Designing a Helical Minibinder against a GntR-Family Regulator

The target is a transcriptional regulator of the GntR family from Pseudomonadota, and the sequence shown may be a single domain of it. The binder is a minibinder of 76 residues.

Target sequence: MKQSIIKKNTKILDLHPEVEERPTSYIAQIYNQIKKSLINGELKPGEKLKIDSLKEIYNVGSTPIREALTWLVADNLVQKIDQKGFVATESTIQDFKEILKTRLWIEEIAFRKSMQNKKSIDSWEEELIVLCHRMEKRDWKEEYDPSNTNSWEMIHKKFHMTLVNRCRSEYLVKFCEQLYDLNLRFRFILIKQKKSYHKRQVNTEHADILKHVLKRDENKAVNALIGHYKITDKYFDK
Starting design, the first reference: MATLTRDELEDFLYAVAYRALIRSNPDADEDEKDRLMEEVQRLTDEAENDPRKLAEAIEEGRRLRRSGGDIERFLE

Predicted structure:
């Protein structure tokens, strides 16, 4: 039960690569390009990810490709298979239902703890308002591009992570973020393959969550968040 | 130039005004929201071109934030 069984520096620095730093910026760009292809379906579930092919596509050396793929393995978007190299992770309906179930459990806890934390709550509420407003000005069905921090999807991720980031548990926040990233591919499958999904009123769903947060009605805010996540499930059952 | 960008002022004014709107009228519709945004944009544009208006806009937003907001005065 020591501070950390894994005493290396990788547990924090590699989990949140958000800024453009000179050495990690280069690998982060490659990571984002591969992640973009995985999420948008250009690299298909189960596809073998040949390093030589990726070097050619992205015009970079083997070391940055391996580093980026290792980051994607940590995200569960890629699997490293003995003797086979790297493979894009399969995406099954059972996987989605497990991810959803776990998200509902841990995000309810984290969201309640965030709302109960009254320190600097005005600033927290203002951030949520701005993020929701920025999402309303953008197309939620646009192609995934993690390098565009002003895209709907990147603002959407920031909104959901802001909902839970005051829970006072660094590990709980990290788990919520991991589950968010794992869920992302399933949502893009629906965007690309289910025309009925395009009728979804995502802006209204976020506005309902926000309204209850601003009224400080914890139970209604949680129910709105749970309902928001369960809507995706209805489209996979049909 | 080093204090607030136009976008930062607009975001601040919108956030405090929208919170006040929802707390006073949780059933506010999209027309009320649009009207609020138009007023925020007008105030932001005035502040961008006039340093006295900038100081007034910032102070108005701070008052609204602290008081829970008389949103009607902020709109006109």
């Amino acid at each position: 039960m020591k501070q950390s069984i894994i005493k290396k520096n990788t547990k924090i620095l590699d989990l949140h690569p958000e800024v453009e730093e000179r050495p990690t910026s280069y690998i982060a760009q490659i990571y984002n390009q591969i992640k973009k292809s995985l999420i948008n379906g250009e690299l298909k579930p189960g596809e073998k990810l040949k390093i030589d092919s990726l070097k050619e596509i992205y015009n970079v050396g083997s070391t940055p490709i391996r580093e980026a793929l290792t980051w994607l393995v940590a995200d569960n978007l890629v699997q490293k298979i003995d003797q086979k190299g790297f493979v894009a992770t399969e995406s099954t309906i059972q996987d989605f239902k497990e991810i959803l179930k776990t998200r509902l459990w841990i995000e309810e806890i984290a969201f309640r703890k965030s709302m109960q934390n009254k320190k600097s709550i005005d600033s927290w509420e203002e951030e949520l308002i701005v993020l929701c407003h920025r999402m309303e000005k953008r197309d939620w069905k646009e192609e995934y591009d993690p390098s565009n921090t002003n895209s709907w999807e990147m603002i959407h991720k920031k909104f959901h992570m802001t909902l839970v980031n005051r829970c006072r548990s660094e590990y709980l926040v990290k788990f919520c973020e991991q589950l968010y990233d794992l869920n992302l591919r399933f949502r893009f499958i629906l965007i690309k393959q289910k025309k009925s999904y395009h009728k979804r009123q995502v802006n209204t769903e976020h506005a309902d969550i926000l309204k209850h947060v601003l009224k400080r009605d914890e139970n209604k805010a949680v129910n709105a968040l749970i309902g928001h996540y369960k809507i995706t499930d209805k489209y996979f059952d049909k | 130039m080093a204090t607030l960008t136009r976008d930062e002022l607009e975001d601040f004014l919108y956030a405090v005004a929208y919170r006040a709107l929802i707390r006073s009228n949780p059933d506010a519709d999209e027309d009320e929201k649009d009207r609020l945004m138009e007023e925020v944009q007008r105030l932001t544009d005035e502040a961008e071109n006039d340093p006295r208006k900038l100081a007034e806009a910032i102070e108005e937003g701070r008052r609204l934030r602290r008081s829970g907001g008389d949103i009607e005065r902020f709109l006109e």

Each effect was worked out from how a structure prediction model rated the interfaces, so structures and outcomes alike are computed, not measured.

1. The first candidate carried four substitutions: D11L, A15Y and Y18L on the binder's first helix, and Q41T on its second. It came out far behind the reference in the prediction. In the reference, Asp11 lay against the target's Val130 and formed a salt bridge with its Arg134, Ala15 touched Glu126 and Ile129, and Tyr18 covered Ile129 and Leu214. Gln41 had no lasting contact. The model found no dependable placement for the candidate, so its new contacts cannot be read. One likely factor is that leucine at 11 has no charge to offer Arg134. The starting design remained the reference.

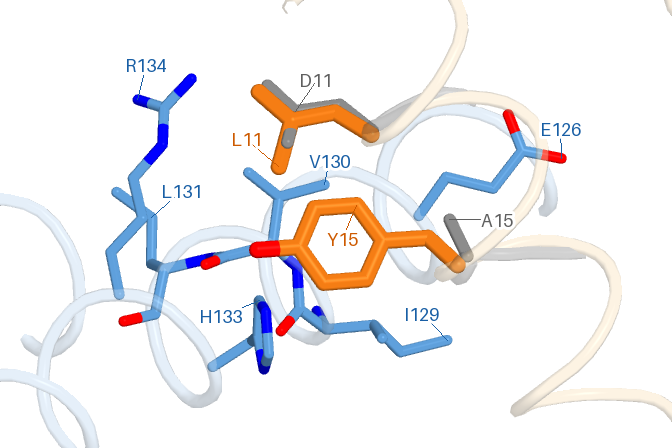
A15Y and D11L in close-up, the variant laid onto the earlier design's pose, with the old side chains in gray, the new ones in orange, and the target's Glu126, Ile129, Val130, Leu131, His133 and Arg134 in blue. These views use one predicted model apiece and draw its polar contacts as dashes; the text goes by what most predictions agree on, which may be fewer bonds.

2. The next candidate combined D11Y and Y18I, both on the first helix. It ranked far worse than the reference. Asp11 had supplied the salt bridge to the target's Arg134, while Tyr18 had rested on Ile129 and Leu214. Again no trustworthy pose emerged. Tyrosine is aromatic but uncharged, so the loss of the ion pair with Arg134 probably counted, though the change at 18 came with it and the two cannot be separated. The reference was unchanged.

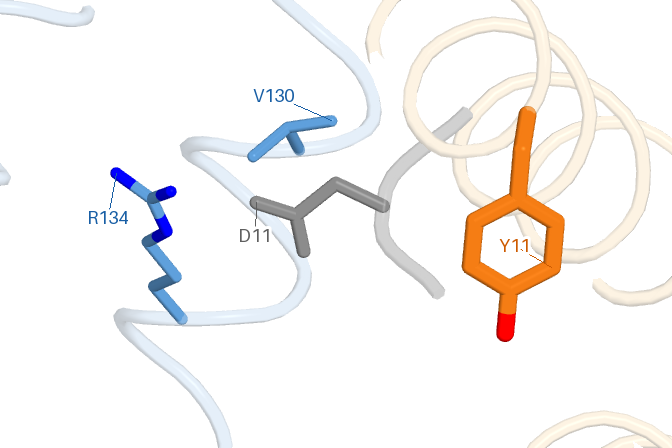
D11Y in close-up, the variant laid onto the earlier design's pose, with the target's Val130 and Arg134.

3. This candidate paired A15V on the first helix with R65L on the third. It was computed to be strongly unfavorable. Val15 still touched the target's Glu126 and Ile129, just as Ala15 had. Leu65, however, held nothing steadily, where Arg65 had made a salt bridge with Glu126. The binder also shifted: its Asp27 gained a salt bridge with the target's Lys215, while its Arg19 lost contact with Glu125. The missing positive charge beside Glu126 is a plausible reason, but the valine was not tested alone. The reference stayed in place.

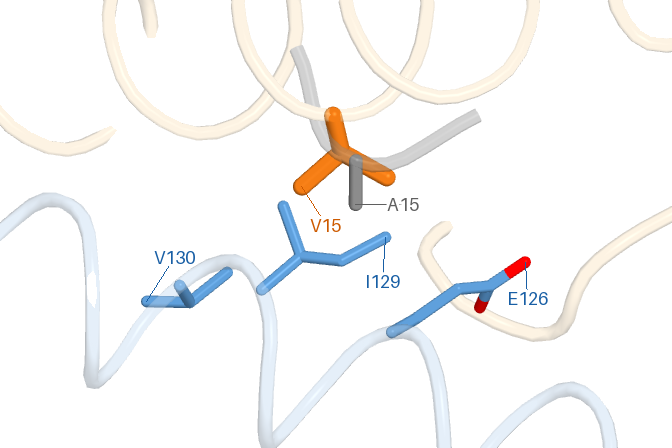
A15V in close-up, with the target's Glu126, Ile129 and Val130.

4. Two neighbors on the first helix changed here, A15G and R19F. The candidate came out far behind in the prediction. Arg19 had been the busiest residue of the reference, with salt bridges to the target's Asp122, Glu125 and Glu126 and a hydrogen bond to the backbone of Asp122. In a different pose, Phe19 lay on Leu210 instead, and Gly15 only grazed Ile129 and His133. A neutral ring cannot pair with three acids, which may be much of the story. The reference was kept.

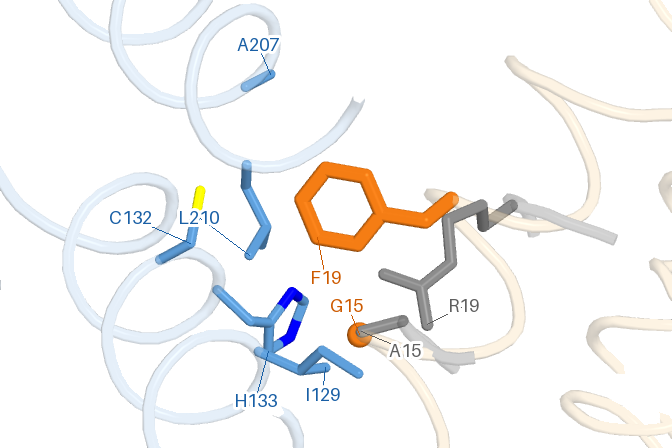
R19F and A15G in close-up, the old binder laid onto the new pose, with the target's Ile129, Cys132, His133, Ala207 and Leu210.

5. The fifth candidate held R19F and I22K on the first helix, N25D in the loop after it, and L54Q on the third helix. It ranked far worse. Arg19 had gripped the acidic trio, and Ile22 had rested against the target's Leu214; Asn25 and Leu54 had no lasting contact. The model settled on no reliable arrangement. Losing the charge at 19 again seems a reasonable suspect, but four changes at once leave the blame unassigned. The reference did not change.

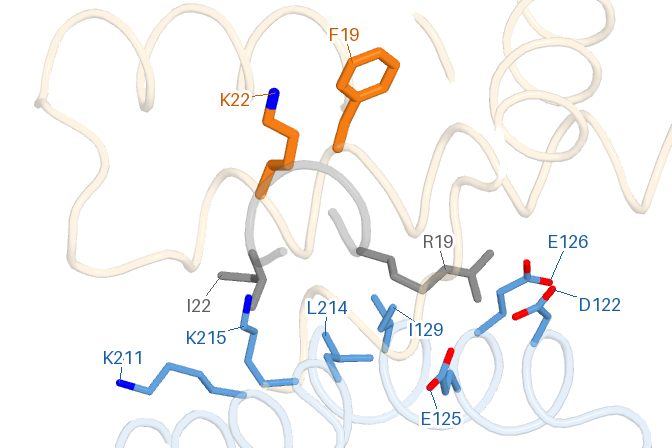
R19F and I22K in close-up, the variant laid onto the earlier design's pose, with the target's Asp122, Glu125, Glu126, Ile129, Lys211, Leu214 and Lys215.

6. Next came Y18H with R19H, adjacent residues on the first helix. The prediction placed this candidate far below the reference. Tyr18 had covered the target's Ile129 and Leu214, and Arg19 had bridged Asp122, Glu125 and Glu126. No dependable pose was found for the pair of histidines. Histidine is shorter than arginine and mostly neutral near physiological pH, so it was probably a weak replacement opposite three acids. The starting design stayed the reference.

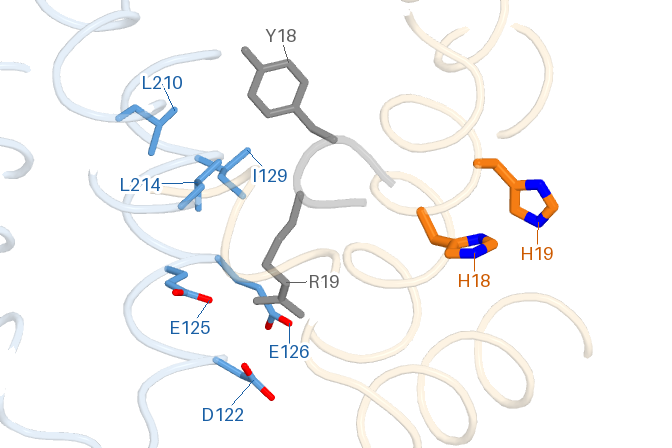
R19H and Y18H in close-up, the variant laid onto the earlier design's pose, with the target's Asp122, Glu125, Glu126, Ile129, Leu210 and Leu214.

7. This candidate carried A15N on the first helix and R65F on the third. It was computed to be far less favorable than the reference. Ala15 had sat against the target's Glu126 and Ile129, and Arg65 had bridged Glu126. The model gave no placement worth reading for the new side chains. Phenylalanine cannot replace arginine's charge beside Glu126, which may have contributed, as may the larger, polar asparagine. The reference was retained.

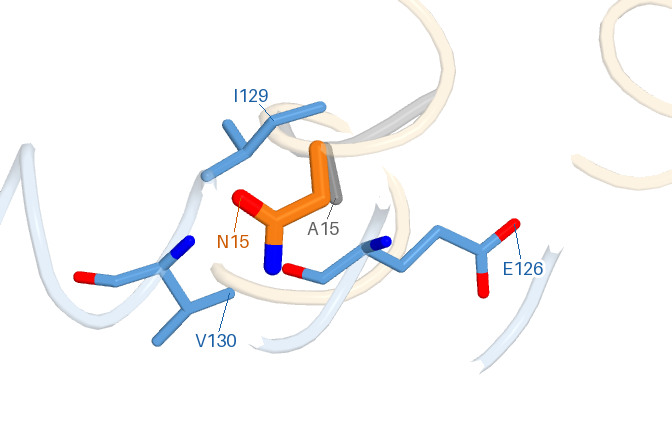
A15N in close-up, the variant laid onto the earlier design's pose, with the target's Glu126, Ile129 and Val130.

8. Four first-helix residues changed together: Y14N, A15S, R19H and R23N. The result ranked far worse. In the reference, Tyr14 lay on the target's Ile129 and His133, Ala15 on Glu126 and Ile129, and Arg19 paired with the acidic trio. Arg23 bridged Glu125 and hydrogen-bonded to the backbone of Leu214, despite sitting near the like-charged Arg216. No firm pose was predicted. The candidate gave up two arginines facing acids, a likely cost, but no single change can be singled out. The reference held.

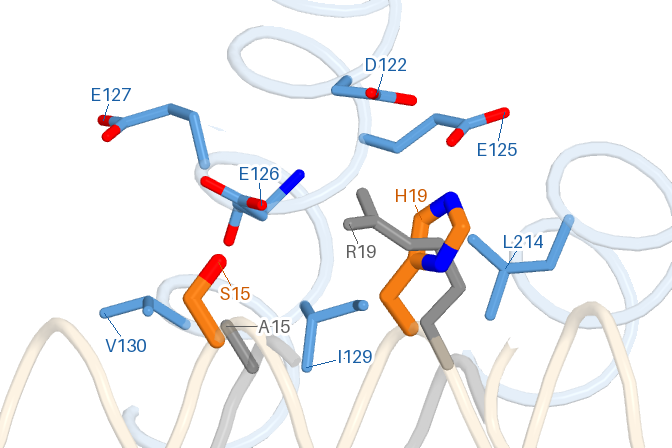
R19H and A15S in close-up, the variant laid onto the earlier design's pose, with the target's Asp122, Glu125, Glu126, Glu127, Ile129, Val130 and Leu214.

9. The candidate here joined R19D to I22M, both on the first helix. It came out far behind in the prediction. The binder moved to a different pose in which neither Asp19 nor Met22 kept a steady contact, whereas Arg19 had paired with three acids and Ile22 had touched the target's Leu214. Aspartate reverses the charge at 19, so repulsion from Asp122, Glu125 and Glu126 is a natural inference. The methionine could not be judged in this company. The reference was unaltered.

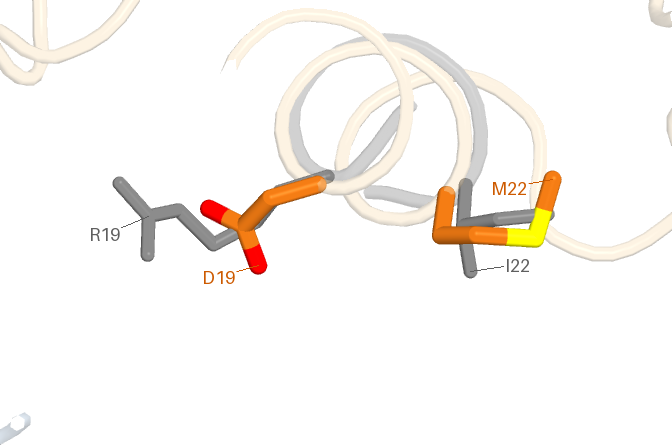
R19D and I22M in close-up, the old binder laid onto the new pose, with no target residue close enough to be drawn.

10. A15L on the first helix was combined with Q41D on the second. This candidate ranked far worse than the reference. Ala15 had touched the target's Glu126 and Ile129, while Gln41 had no steady contact to lose. No reliable pose was returned. That makes position 15 the more likely source of trouble, perhaps because leucine is much bulkier than alanine, although Q41D was never separated from it. The starting design was carried on as the reference.

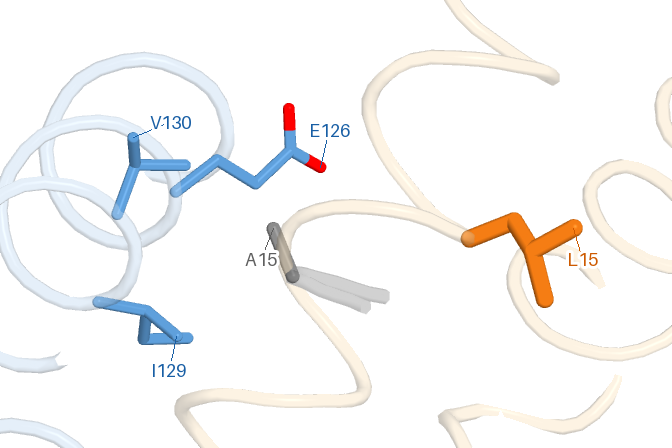
A15L in close-up, the variant laid onto the earlier design's pose, with the target's Glu126, Ile129 and Val130.

11. Four substitutions made up the next candidate: A15Y and I22R on the first helix, E39R on the second, and D50N in a loop. It was computed to be strongly unfavorable. Ala15 had met the target's Glu126 and Ile129, and Ile22 had met Leu214; Glu39 and Asp50 had no lasting contact. The model offered no dependable placement. Arginine at 22 set a charge where a greasy side chain had faced leucine, one possible reason among several. The reference remained as before.

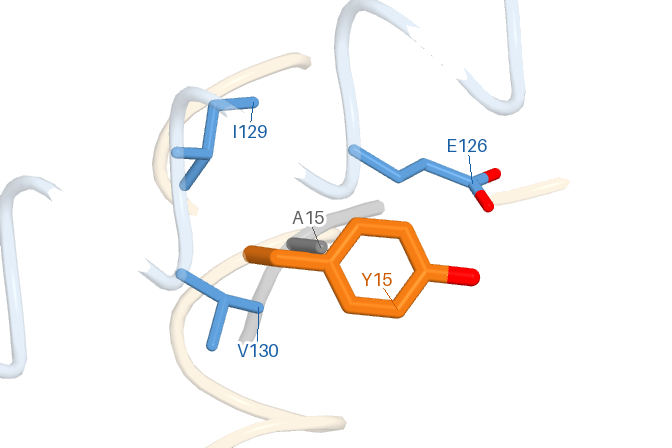
A15Y in close-up, with the target's Glu126, Ile129 and Val130.

12. This candidate brought Y14F, Y18W, R19P and R23H to the first helix. It ranked far worse. Tyr14 had rested on the target's Ile129 and His133, Tyr18 on Ile129 and Leu214, and the two arginines had bridged the acids, with Arg23 also hydrogen-bonding to the backbone of Leu214. No pose could be trusted. Proline tends to break helices and carries no charge, so R19P may have done double harm, but the other three changes blur the reading. The reference was not replaced.

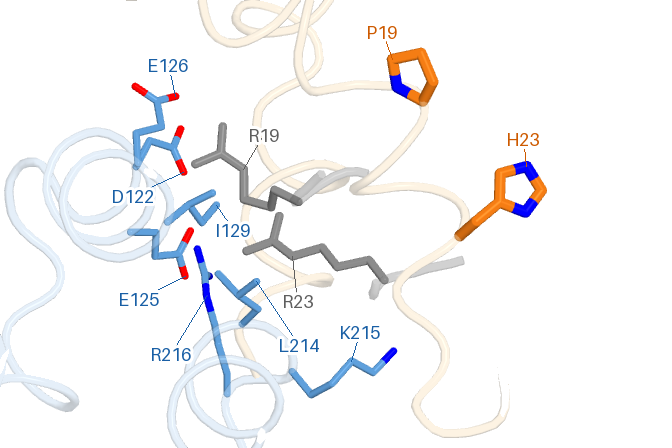
R19P and R23H in close-up, the variant laid onto the earlier design's pose, with the target's Asp122, Glu125, Glu126, Ile129, Leu214, Lys215 and Arg216.

13. Here the first helix took F12Y, Y14F, A15Y and I22F. The candidate came out far behind the reference. Phe12 had no steady contact at that stage; Tyr14 had lain on the target's Ile129 and His133, Ala15 on Glu126 and Ile129, and Ile22 on Leu214. Once more the model reached no confident arrangement. Tyrosine is far larger than the alanine it replaced at 15, so crowding is a fair guess, though not an isolated one. The reference stood.

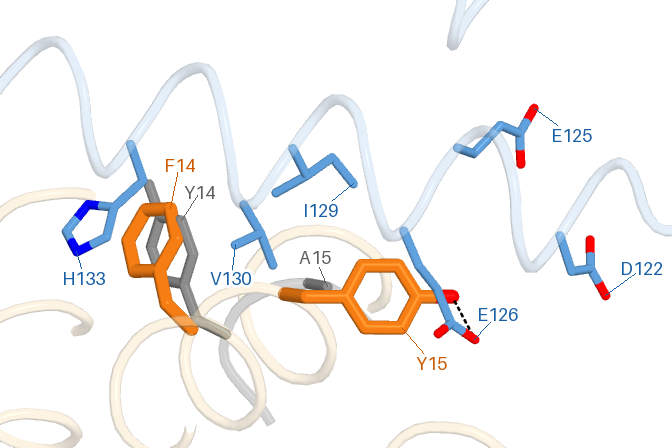
A15Y and Y14F in close-up, with the target's Asp122, Glu125, Glu126, Ile129, Val130 and His133.

14. The next candidate paired Y18M with I22M on the first helix. It ranked better than the reference. Met18 kept the target's Ile129 but let go of Leu214, while Met22 still touched Leu214. The pose shifted, and Arg19 gained contact with Ile129 but lost its hydrogen bond to the backbone of Asp122, its contact with Glu125 and its salt bridge with Glu126. It also came near the like-charged Arg216. These contacts do not explain the gain, and the two methionines were not tested apart. Both were carried forward in the new reference.

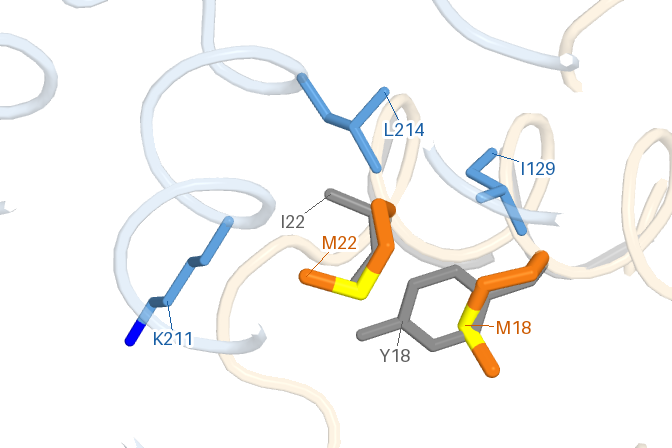
I22M and Y18M in close-up, the old binder laid onto the new pose, with the target's Ile129, Lys211 and Leu214.

15. From that reference, E10D on the first helix was joined by R65V on the third. The candidate ranked far worse. Glu10 had bridged the target's Lys137, but the shorter Asp10 held nothing steadily. Arg65 had bridged Glu126 and hydrogen-bonded to the backbone of Ile12; Val65 did neither. The binder's Arg19 and Arg62 both gained salt bridges with Glu126, yet its Phe12 lost the target's Ile12 and Leu13. The lost polar contacts probably outweighed the new ones. The double-methionine reference was kept.

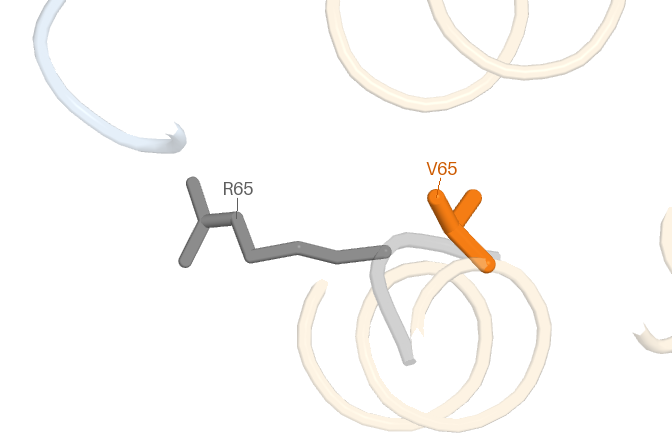
R65V in close-up, the old binder laid onto the new pose, with no target residue close enough to be drawn.

16. This candidate held M18Y on the first helix, N25D in the following loop, L36V on the second helix and E76R at the chain's end. It was computed to be more favorable than the reference. Tyr18 regained the target's Leu214 while keeping Ile129. Arg19 recovered its contact with Glu125 and its salt bridge with Glu126, and Met22 added Lys215. In exchange, Phe12 lost Ile12 and Pro26 lost Lys215. Positions 25, 36 and 76 touched nothing steadily before or after. The broader contact of tyrosine may have helped, but its share is not isolated. All four substitutions joined I22M in the new reference.

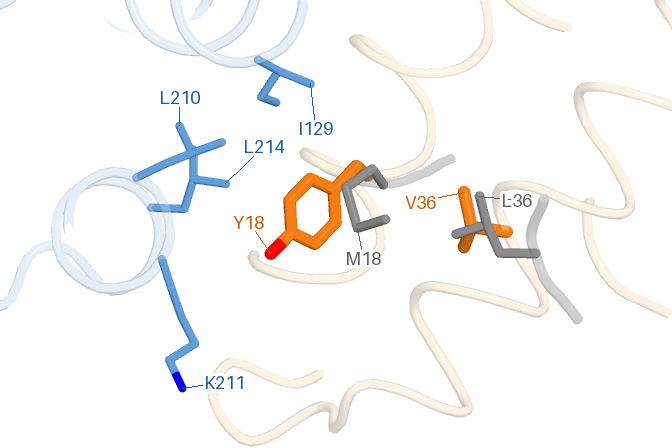
M18Y and L36V in close-up, with the target's Ile129, Leu210, Lys211 and Leu214.

17. The candidate built on this reference carried F12Y and Y14F on the first helix, V36L on the second and R65K on the third. It came out far behind in the prediction. Tyr12 lost the target's Leu13, whereas Phe14 kept Ile129 and His133. Lys65 paired with Asp122 in place of Arg65's salt bridges to Asp14 and Glu126. As the pose shifted, Asp7 lost Lys137, Glu10 lost its hydrogen bond to His133, and Arg23 lost its salt bridge with Glu125. Asp11 did gain Lys137, and Pro26 regained Lys215. The net loss of polar contacts is a likely reason, not traceable to one change. The reference stood.

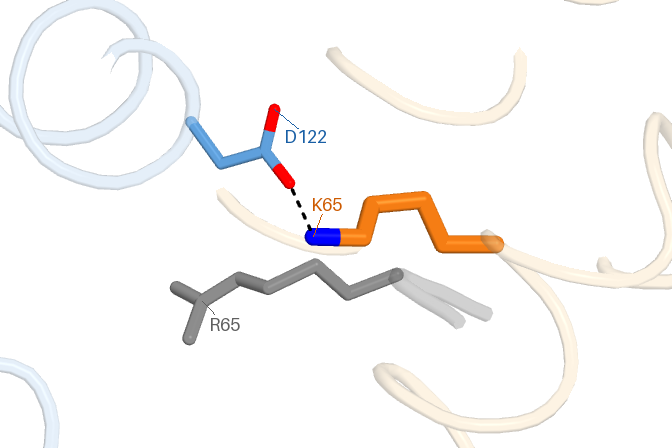
R65K in close-up, the old binder laid onto the new pose, with the target's Asp122.

The best design overall was therefore the candidate of paragraph 16, which differs from the start by I22M, N25D, L36V and E76R. It ranked far better than the starting design in the prediction.

Final design: MATLTRDELEDFLYAVAYRALMRSDPDADEDEKDRVMEEVQRLTDEAENDPRKLAEAIEEGRRLRRSGGDIERFLR

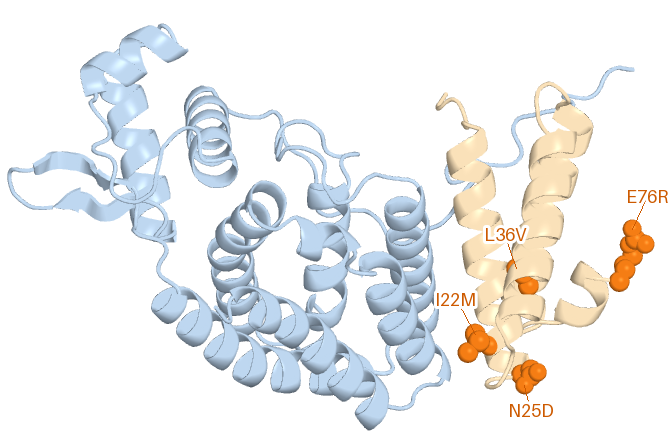
The whole final complex, with the target in pale blue, the binder in pale orange, and the side chains that differ from the start as orange spheres.

What this target wants from a binder, as far as the predictions favor anything, is a first helix that matches charge with charge around a greasy center. Arginine at 19 and 23 faces the target's acids, Asp122, Glu125 and Glu126. Every replacement tried at 19 (Phe, His, Asp, Pro) and at 23 (Asn, His) ranked far worse, always in company. Arginine at 65 adds to this from the third helix; Leu, Phe, Val and even the positively charged Lys failed there, also in combinations. Acids suit the other side: Asp11 for Arg134, and Asp7 and Glu10 for Lys137.

Between these charges, the predictions favor tyrosine at 14 and 18 over Ile129, His133 and Leu214. Methionine at 18 was tolerated in one improved design, so tyrosine is not strictly required. Phenylalanine at 14 could keep its contacts, but appeared only in losing combinations. Position 22 favors an uncharged, flexible methionine against Leu214, although methionine could not rescue R19D. Phenylalanine at 12 suits Leu13. Alanine at 15 looks best left alone, since both smaller and larger side chains lost, though never singly.

The things to avoid are removing or reversing the arginine charges, putting a charge at 22, and enlarging position 15. The changes at 25, 36 and 76 came along with an improvement but touched nothing steadily, so their value remains open.